The target was a bacterial protein containing an AraC/XylS-type helix-turn-helix domain, a fold best known for binding DNA. The site on it was made of helical surfaces and their adjoining loops, and the binder was a nanobody of 112 residues. All structures and outcomes described here were predicted by computation, and none was measured in an experiment.

Target sequence: MDGIAIGTDVVGEGKGAGRHPDSKLDGQAPTPTSGLPQARLQRVTQHIQSNLHRGLPLAELSAVVNMSPYHFARLFKRSTSVPPHRFVVRQRIDAAATLLTDPEWSIQAIAKAVGFRRASHFTNTFRRITGATPSVYRNRRRGK

Starting nanobody: EVQLVESGGGLVQAGGSLRLSCVASGILVALTALAWYRQPPGNERDWVATIVNLLPLYADSVKGRFTVSRDNAKNTLYLQMNSLEPEDTATYYCWDLERKIWGQGTLVTVSS

Modelled complex:
């Protein structure tokens, strides 16, 4: 609350120089249960899903919900079980898997459309998450 | 049975605007990856725009002029076309990416 000085950056003692305590985060009831409020979570996940084609730095995502990047990342992970970067990668791979069903899309074009700068990185990431390269994945869906 | 029915085509002057609709039945537009393709006279079908989840994607030739969107309550996919050019003249088709189903098409003619 208020009689304070702020913080403790103290805390922040983590990475480095201490901050003042007040960061008091203190006076507020802890709400360990929900992470981000549902409306804010919906806004940021919609923003991510609508903009997968380009970079999505943490500062941009946190600004969508009017939070500092550090606070946002913690609450986002509580809400989604993964940090923001990993969520973005998963959304990109999910969108790519759907695009692979359309024969008009080359694998290189899909990679660029969902935000990968290099096709090799896309292929490796896709395989790591789905268990198959994009080419194998596409052929498997065609055969079925 | 899944059906996609396009409408909204017609004759429009260059520089004008037109909105195409694709009304779906047998699927939920909100949950379906859908695309717009077009076939200029005497040519093959060309990709125009796709929406996958919430991600809209556009061909370079239409980027900035065309917008794809959905109205989930009406189970309808839209293509808003602005700043139309004669080169946009084509039959426009709605396409379900996963089920590989085409609509019947709607003709757009852009006069100079």

In the starting model, the nanobody's CDR2 loop laid four aliphatic side chains against the target. V52 rested on target A95, T98 and L99, while L57 met target L99, W105 and A113. L55 lay against target L52, and L54 covered target Q46 and Q49 while its backbone hydrogen-bonded to target S50.

From the framework, W47 leaned on target W105, and Y37 hydrogen-bonded to target D102 and touched target E104. In CDR3, L97 sat against target D102 and made a backbone hydrogen bond to target T101, and E98 formed a salt bridge with target R141. Each step edited the best design so far, called the reference, and was compared with it.

## Step 1: E98H

E98H, in CDR3, was a large predicted regression from the starting design. The glutamate had paired with target R141, whereas the histidine variant could not be placed on the target with confidence. Histidine is mostly neutral and has a rigid ring, so the lost salt bridge, the new shape or both may have been responsible. The edit was dropped.

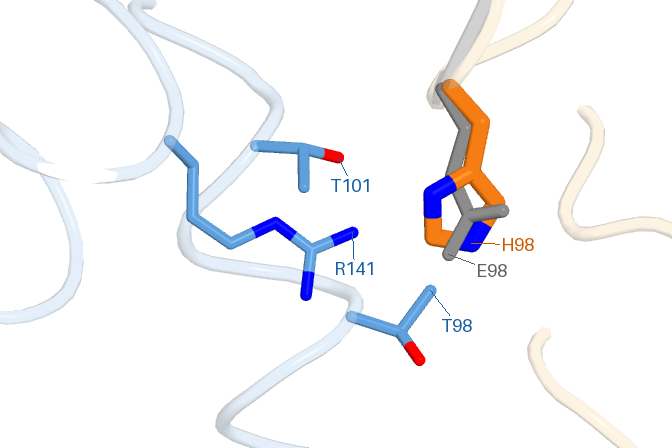
E98H is overlaid on the earlier design's pose, with the old side chain in gray, the new one in orange and target T98, T101 and R141 in blue. These views use one predicted model apiece and draw its polar contacts as dashes; only those that persist from model to model count as bonds in the text.

## Step 2: L55H

Against the target, L55H made for a much worse binder in the prediction. This CDR2 leucine had rested against target L52, and with histidine no reliable binding arrangement emerged. Two leucines shield each other from water, a role that a polar ring probably filled poorly. L55 stayed.

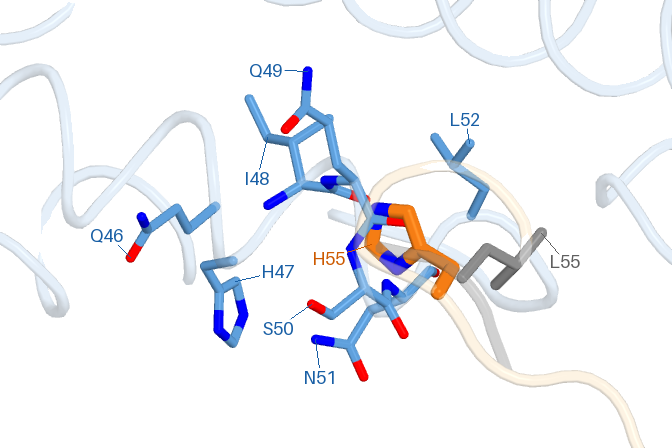
L55H is overlaid on the earlier design's pose, beside the target stretch from Q46 to L52.

## Step 3: L31D

L31D made predicted binding much stronger. Neither the leucine nor the aspartate at this CDR1 position kept up a contact with the target, so the contacts did not explain the gain. One possibility is that a charged group suited a water-facing position better than a hydrophobic one. L31D was carried forward in the new reference.

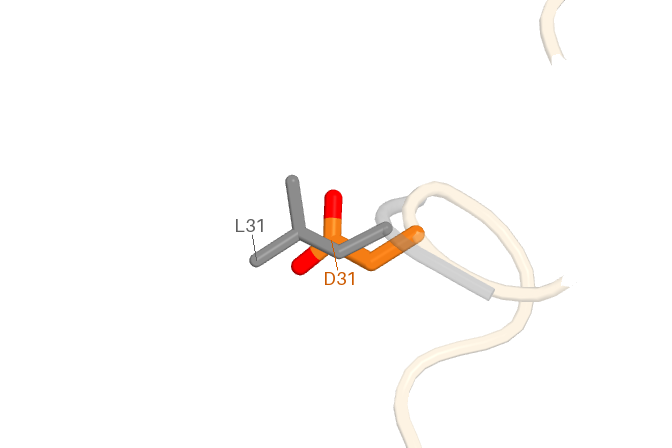
L31D is shown in close-up, with no target residue near enough to be drawn.

## Step 4: K100Q

With K100Q, the modelled binder fell far behind the reference. In that reference, the CDR3 lysine donated a hydrogen bond to the backbone of target T101, but the glutamine variant had no dependable position on the target. Glutamine can also donate hydrogen bonds, which suggests that lysine's longer reach or positive charge mattered. The lysine was retained.

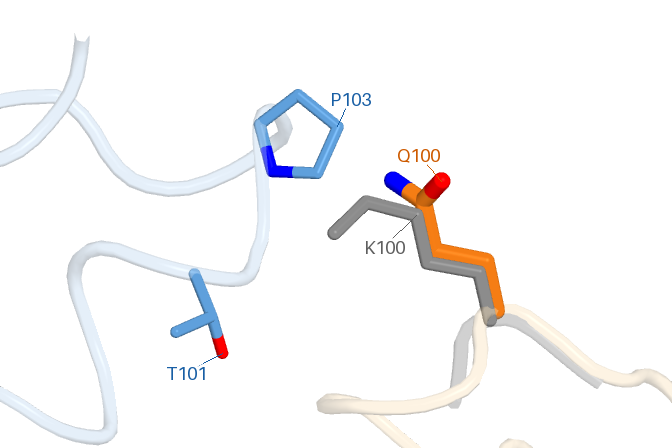
K100Q is overlaid on the earlier design's pose, near target T101 and P103.

## Step 5: W95F+K100Q

The CDR3 pair W95F+K100Q made for a much poorer predicted binder. W95 had only grazed target D102, while K100 had bonded to the backbone of target T101. After both edits, the complex was too uncertain for contacts to be read. K100Q had been very damaging alone and could have accounted for the result, so this step said little about W95F. The pair was discarded.

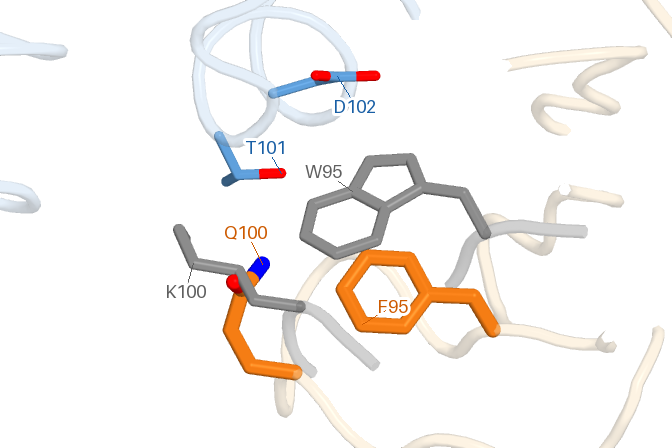
W95F+K100Q is shown with target T101 and D102.

## Step 6: P56K+W95F

P56K+W95F made computed binding stronger. In CDR2, P56 had brushed target S50, and the lysine replacing it found no lasting partner. F95 kept the same faint contact with target D102 that the tryptophan had made. Elsewhere, binder N53 gained a hydrogen bond to target Q49.

Replacing proline frees the backbone, which may have let CDR2 settle differently. Neither edit was tried alone, however, so the gain belonged to the pair. Both joined L31D in the reference.

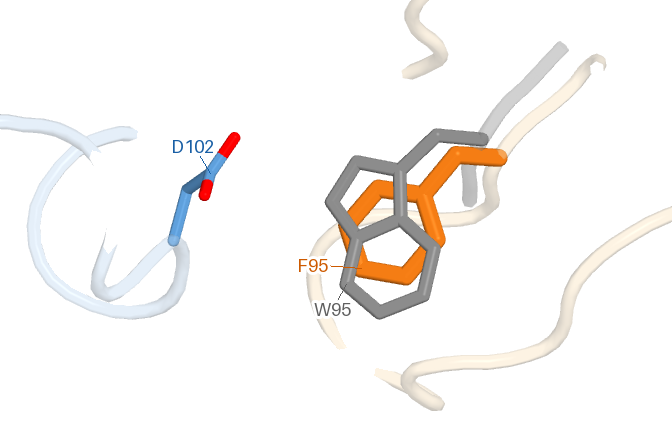
W95F is shown with target D102.

## Step 7: L54Q

L54Q brought a steep predicted decline from the reference. The CDR2 leucine had lain across target Q46, Q49 and S50, and the glutamine variant gave no trustworthy bound structure. Although these target residues are polar, their side chains also contain carbon atoms on which a leucine can rest. The patch seemed to favor that kind of fit over another amide, and the edit was set aside.

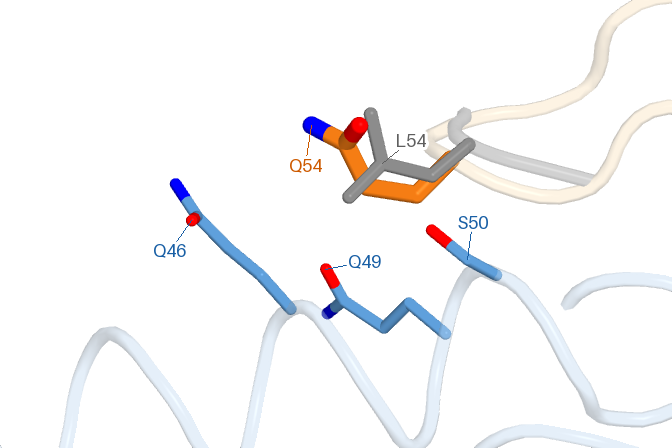
L54Q is shown with target Q46, Q49 and S50.

## Step 8: L55Q

L55Q yielded a binder expected to be far worse against the target. In this reference, L55 made only glancing contacts with target Q49, S50, L52, H53, A95, A113 and V114. With glutamine, the nanobody's placement became uncertain. As with histidine, a polar group may have been unwelcome among these partly hydrophobic neighbors, even though the leucine's contacts were light. The reference was unchanged.

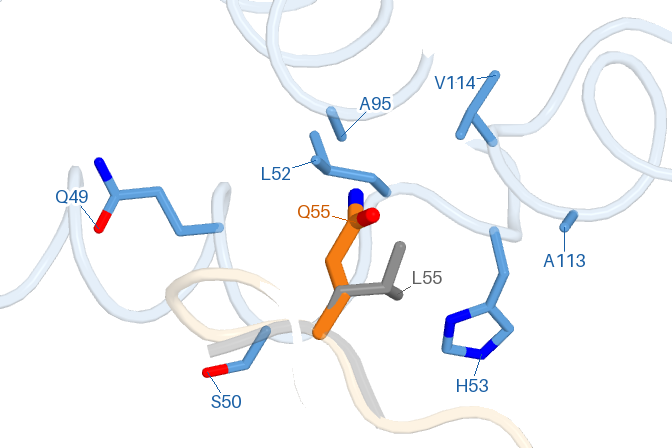
L55Q is overlaid on the earlier design's pose, among target Q49, S50, L52, H53, A95, A113 and V114.

## Step 9: L97M

L97M weakened predicted binding. The CDR3 leucine had nestled against target L99 and D102, with a backbone hydrogen bond to target T101. Methionine kept the contact with target L99 but lost the others. Both side chains are hydrophobic, so the difference probably lay in shape: branched leucine may have held its backbone in place better than flexible methionine did. L97 remained.

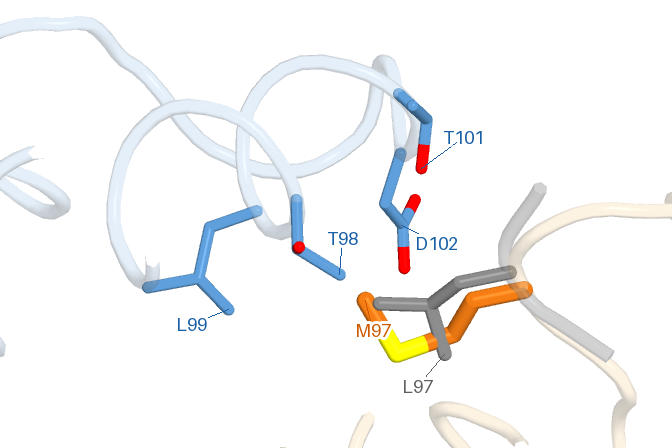
L97M is shown with target T98, L99, T101 and D102.

## Step 10: E98Q

E98Q was a large computed improvement on the reference. By this stage, E98 no longer formed its salt bridge with target R141 and merely skimmed target T101. Glutamine did the same, and the hydrogen bond from binder N53 to target Q49 disappeared, so the contacts offered no clear reason for the gain.

Glutamine preserves glutamate's shape without its charge, which could help if an unpaired charge was costly at the edge of the interface. Histidine had changed the shape as well, in a design that still had the salt bridge. E98Q was carried forward with L31D+P56K+W95F.

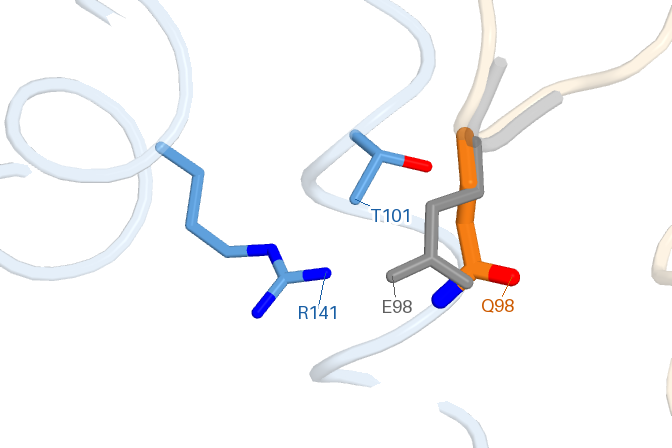
E98Q is shown with target T101 and R141.

## Step 11: L54Y

Against the target, L54Y made for a far worse modelled binder. Tyrosine covered target Q46, Q49 and S50 as leucine had, and it added a hydrogen bond to target Q46 and a backbone hydrogen bond to target S50. These contacts did not account for the loss. The larger ring may have been awkward to accommodate, at a cost the added bonds did not repay. The edit was not kept.

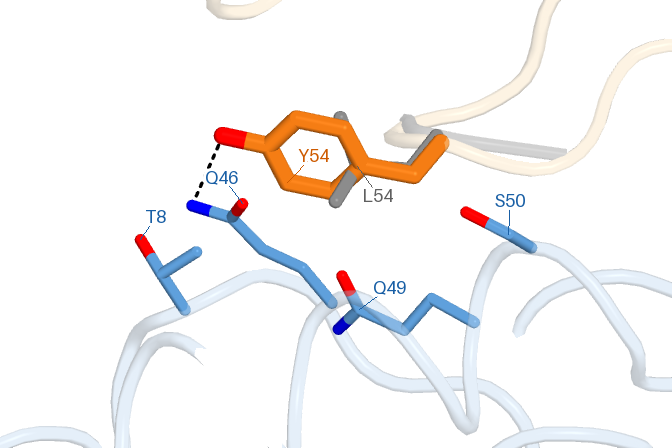
L54Y is shown with target T8, Q46, Q49 and S50.

## Step 12: L55Y

L55Y made predicted binding much weaker. Leucine had sat against target L52, while the tyrosine variant settled into no convincing complex. Histidine, glutamine and tyrosine all bring polar atoms and give up leucine's compact, branched shape. Their shared result suggested that this position needed a modest aliphatic side chain, and leucine was retained.

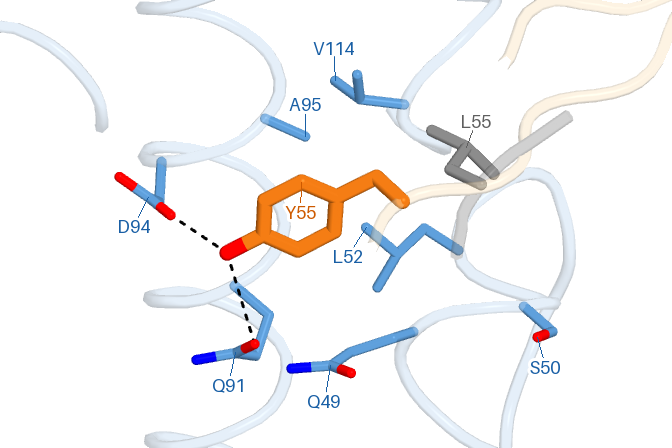
L55Y is shown with target Q49, S50, L52, Q91, D94, A95 and V114.

## Step 13: T50Q

T50Q, in CDR2, was predicted to be a major setback relative to the reference. The threonine had lightly touched target L99 and W105, and with glutamine the binding geometry could not be established. Binder W47, V52 and L57 also converged on this hydrophobic patch, so a longer polar side chain might have crowded them. The reference kept T50.

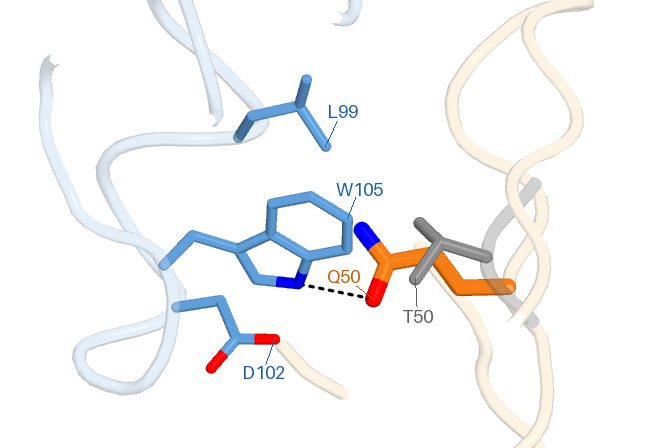
T50Q is shown with target L99, D102 and W105.

## Step 14: L54F+K100R

L54F+K100R gave a worse binder in the computation. Like leucine, F54 lay on target Q46, Q49 and S50. R100 preserved lysine's hydrogen bond to the backbone of target T101, but brought its positive charge close to target R142. Repulsion between the arginines was a plausible cost, as was the bulk of an aromatic ring at binder position 54. Their effects could not be separated, and neither edit was kept.

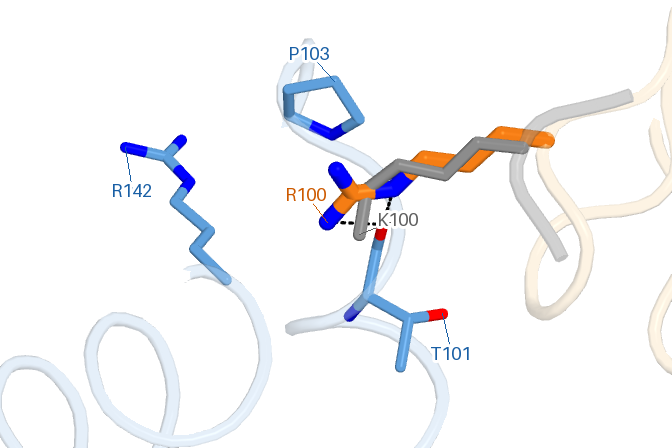
K100R is shown with target T101, P103 and R142.

## Step 15: L97E

L97E sharply reduced the expected binding strength. Leucine had contacted target L99 and D102 and bonded through its backbone to target T101, whereas the glutamate variant could not be positioned reliably. In the old arrangement, its negative charge would have sat beside a hydrophobic leucine and an acidic aspartate, probably a poor match for both. The edit was rejected.

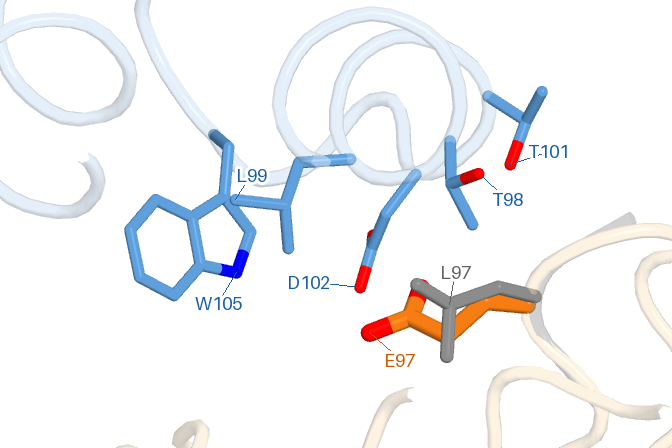
L97E is overlaid on the earlier design's pose, near target T98, L99, T101, D102 and W105.

## Step 16: V52I

V52I produced essentially no predicted change from the reference. The CDR2 valine had touched target A95, T98 and L99, and isoleucine kept only the latter two. The position appeared to tolerate a slightly larger branched hydrophobic residue without profiting from it, so valine stayed.

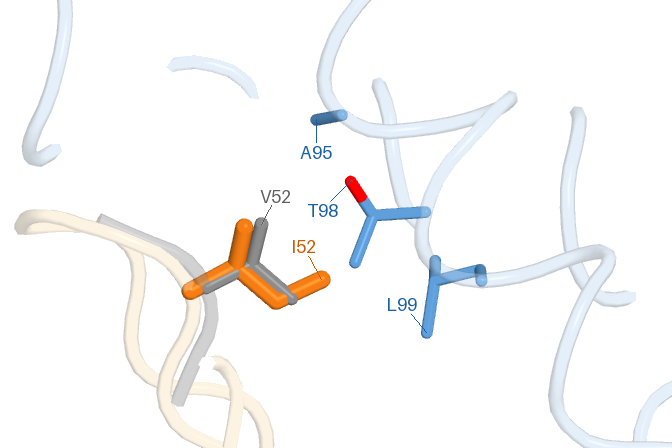
V52I is shown with target A95, T98 and L99.

## The final design and what the target favored

The best design overall was the reference set in step 10, which carried L31D+P56K+W95F+E98Q. It was predicted to bind far better than the starting nanobody, and its interface was modelled with confidence.

Final nanobody: EVQLVESGGGLVQAGGSLRLSCVASGILVADTALAWYRQPPGNERDWVATIVNLLKLYADSVKGRFTVSRDNAKNTLYLQMNSLEPEDTATYYCFDLQRKIWGQGTLVTVSS

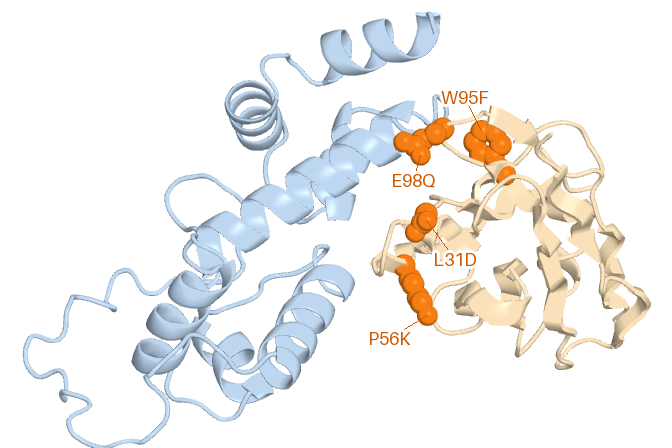
The whole final complex is shown with the target in pale blue, the binder in pale orange and the side chains changed by L31D+P56K+W95F+E98Q as orange spheres.

The predictions favored keeping the main contact residues and making edits where contact was light or absent. Binder W47, V52, L57 and L97 covered the hydrophobic surface around target L99 and W105, and Y37 hydrogen-bonded to target D102, although Y37, W47 and L57 were never varied. Binder L54 lay across target Q46, Q49 and S50, and L55 met target L52. The L97 backbone and K100 tied CDR3 to target T101.

Among the side chains tried, the predictions preferred leucine at binder positions 54, 55 and 97, valine or isoleucine at 52, the small threonine at 50 and lysine at 100. They also favored aspartate at 31, the combination of lysine at 56 with phenylalanine at 95, and glutamine at 98 in a design that had already lost the salt bridge there. They argued against polar or aromatic replacements at 54 and 55, methionine or glutamate at 97, glutamine at 50 or 100, and histidine at 98. Phenylalanine at 54 and arginine at 100, close to target R142, also looked unfavorable, though they were tested only together.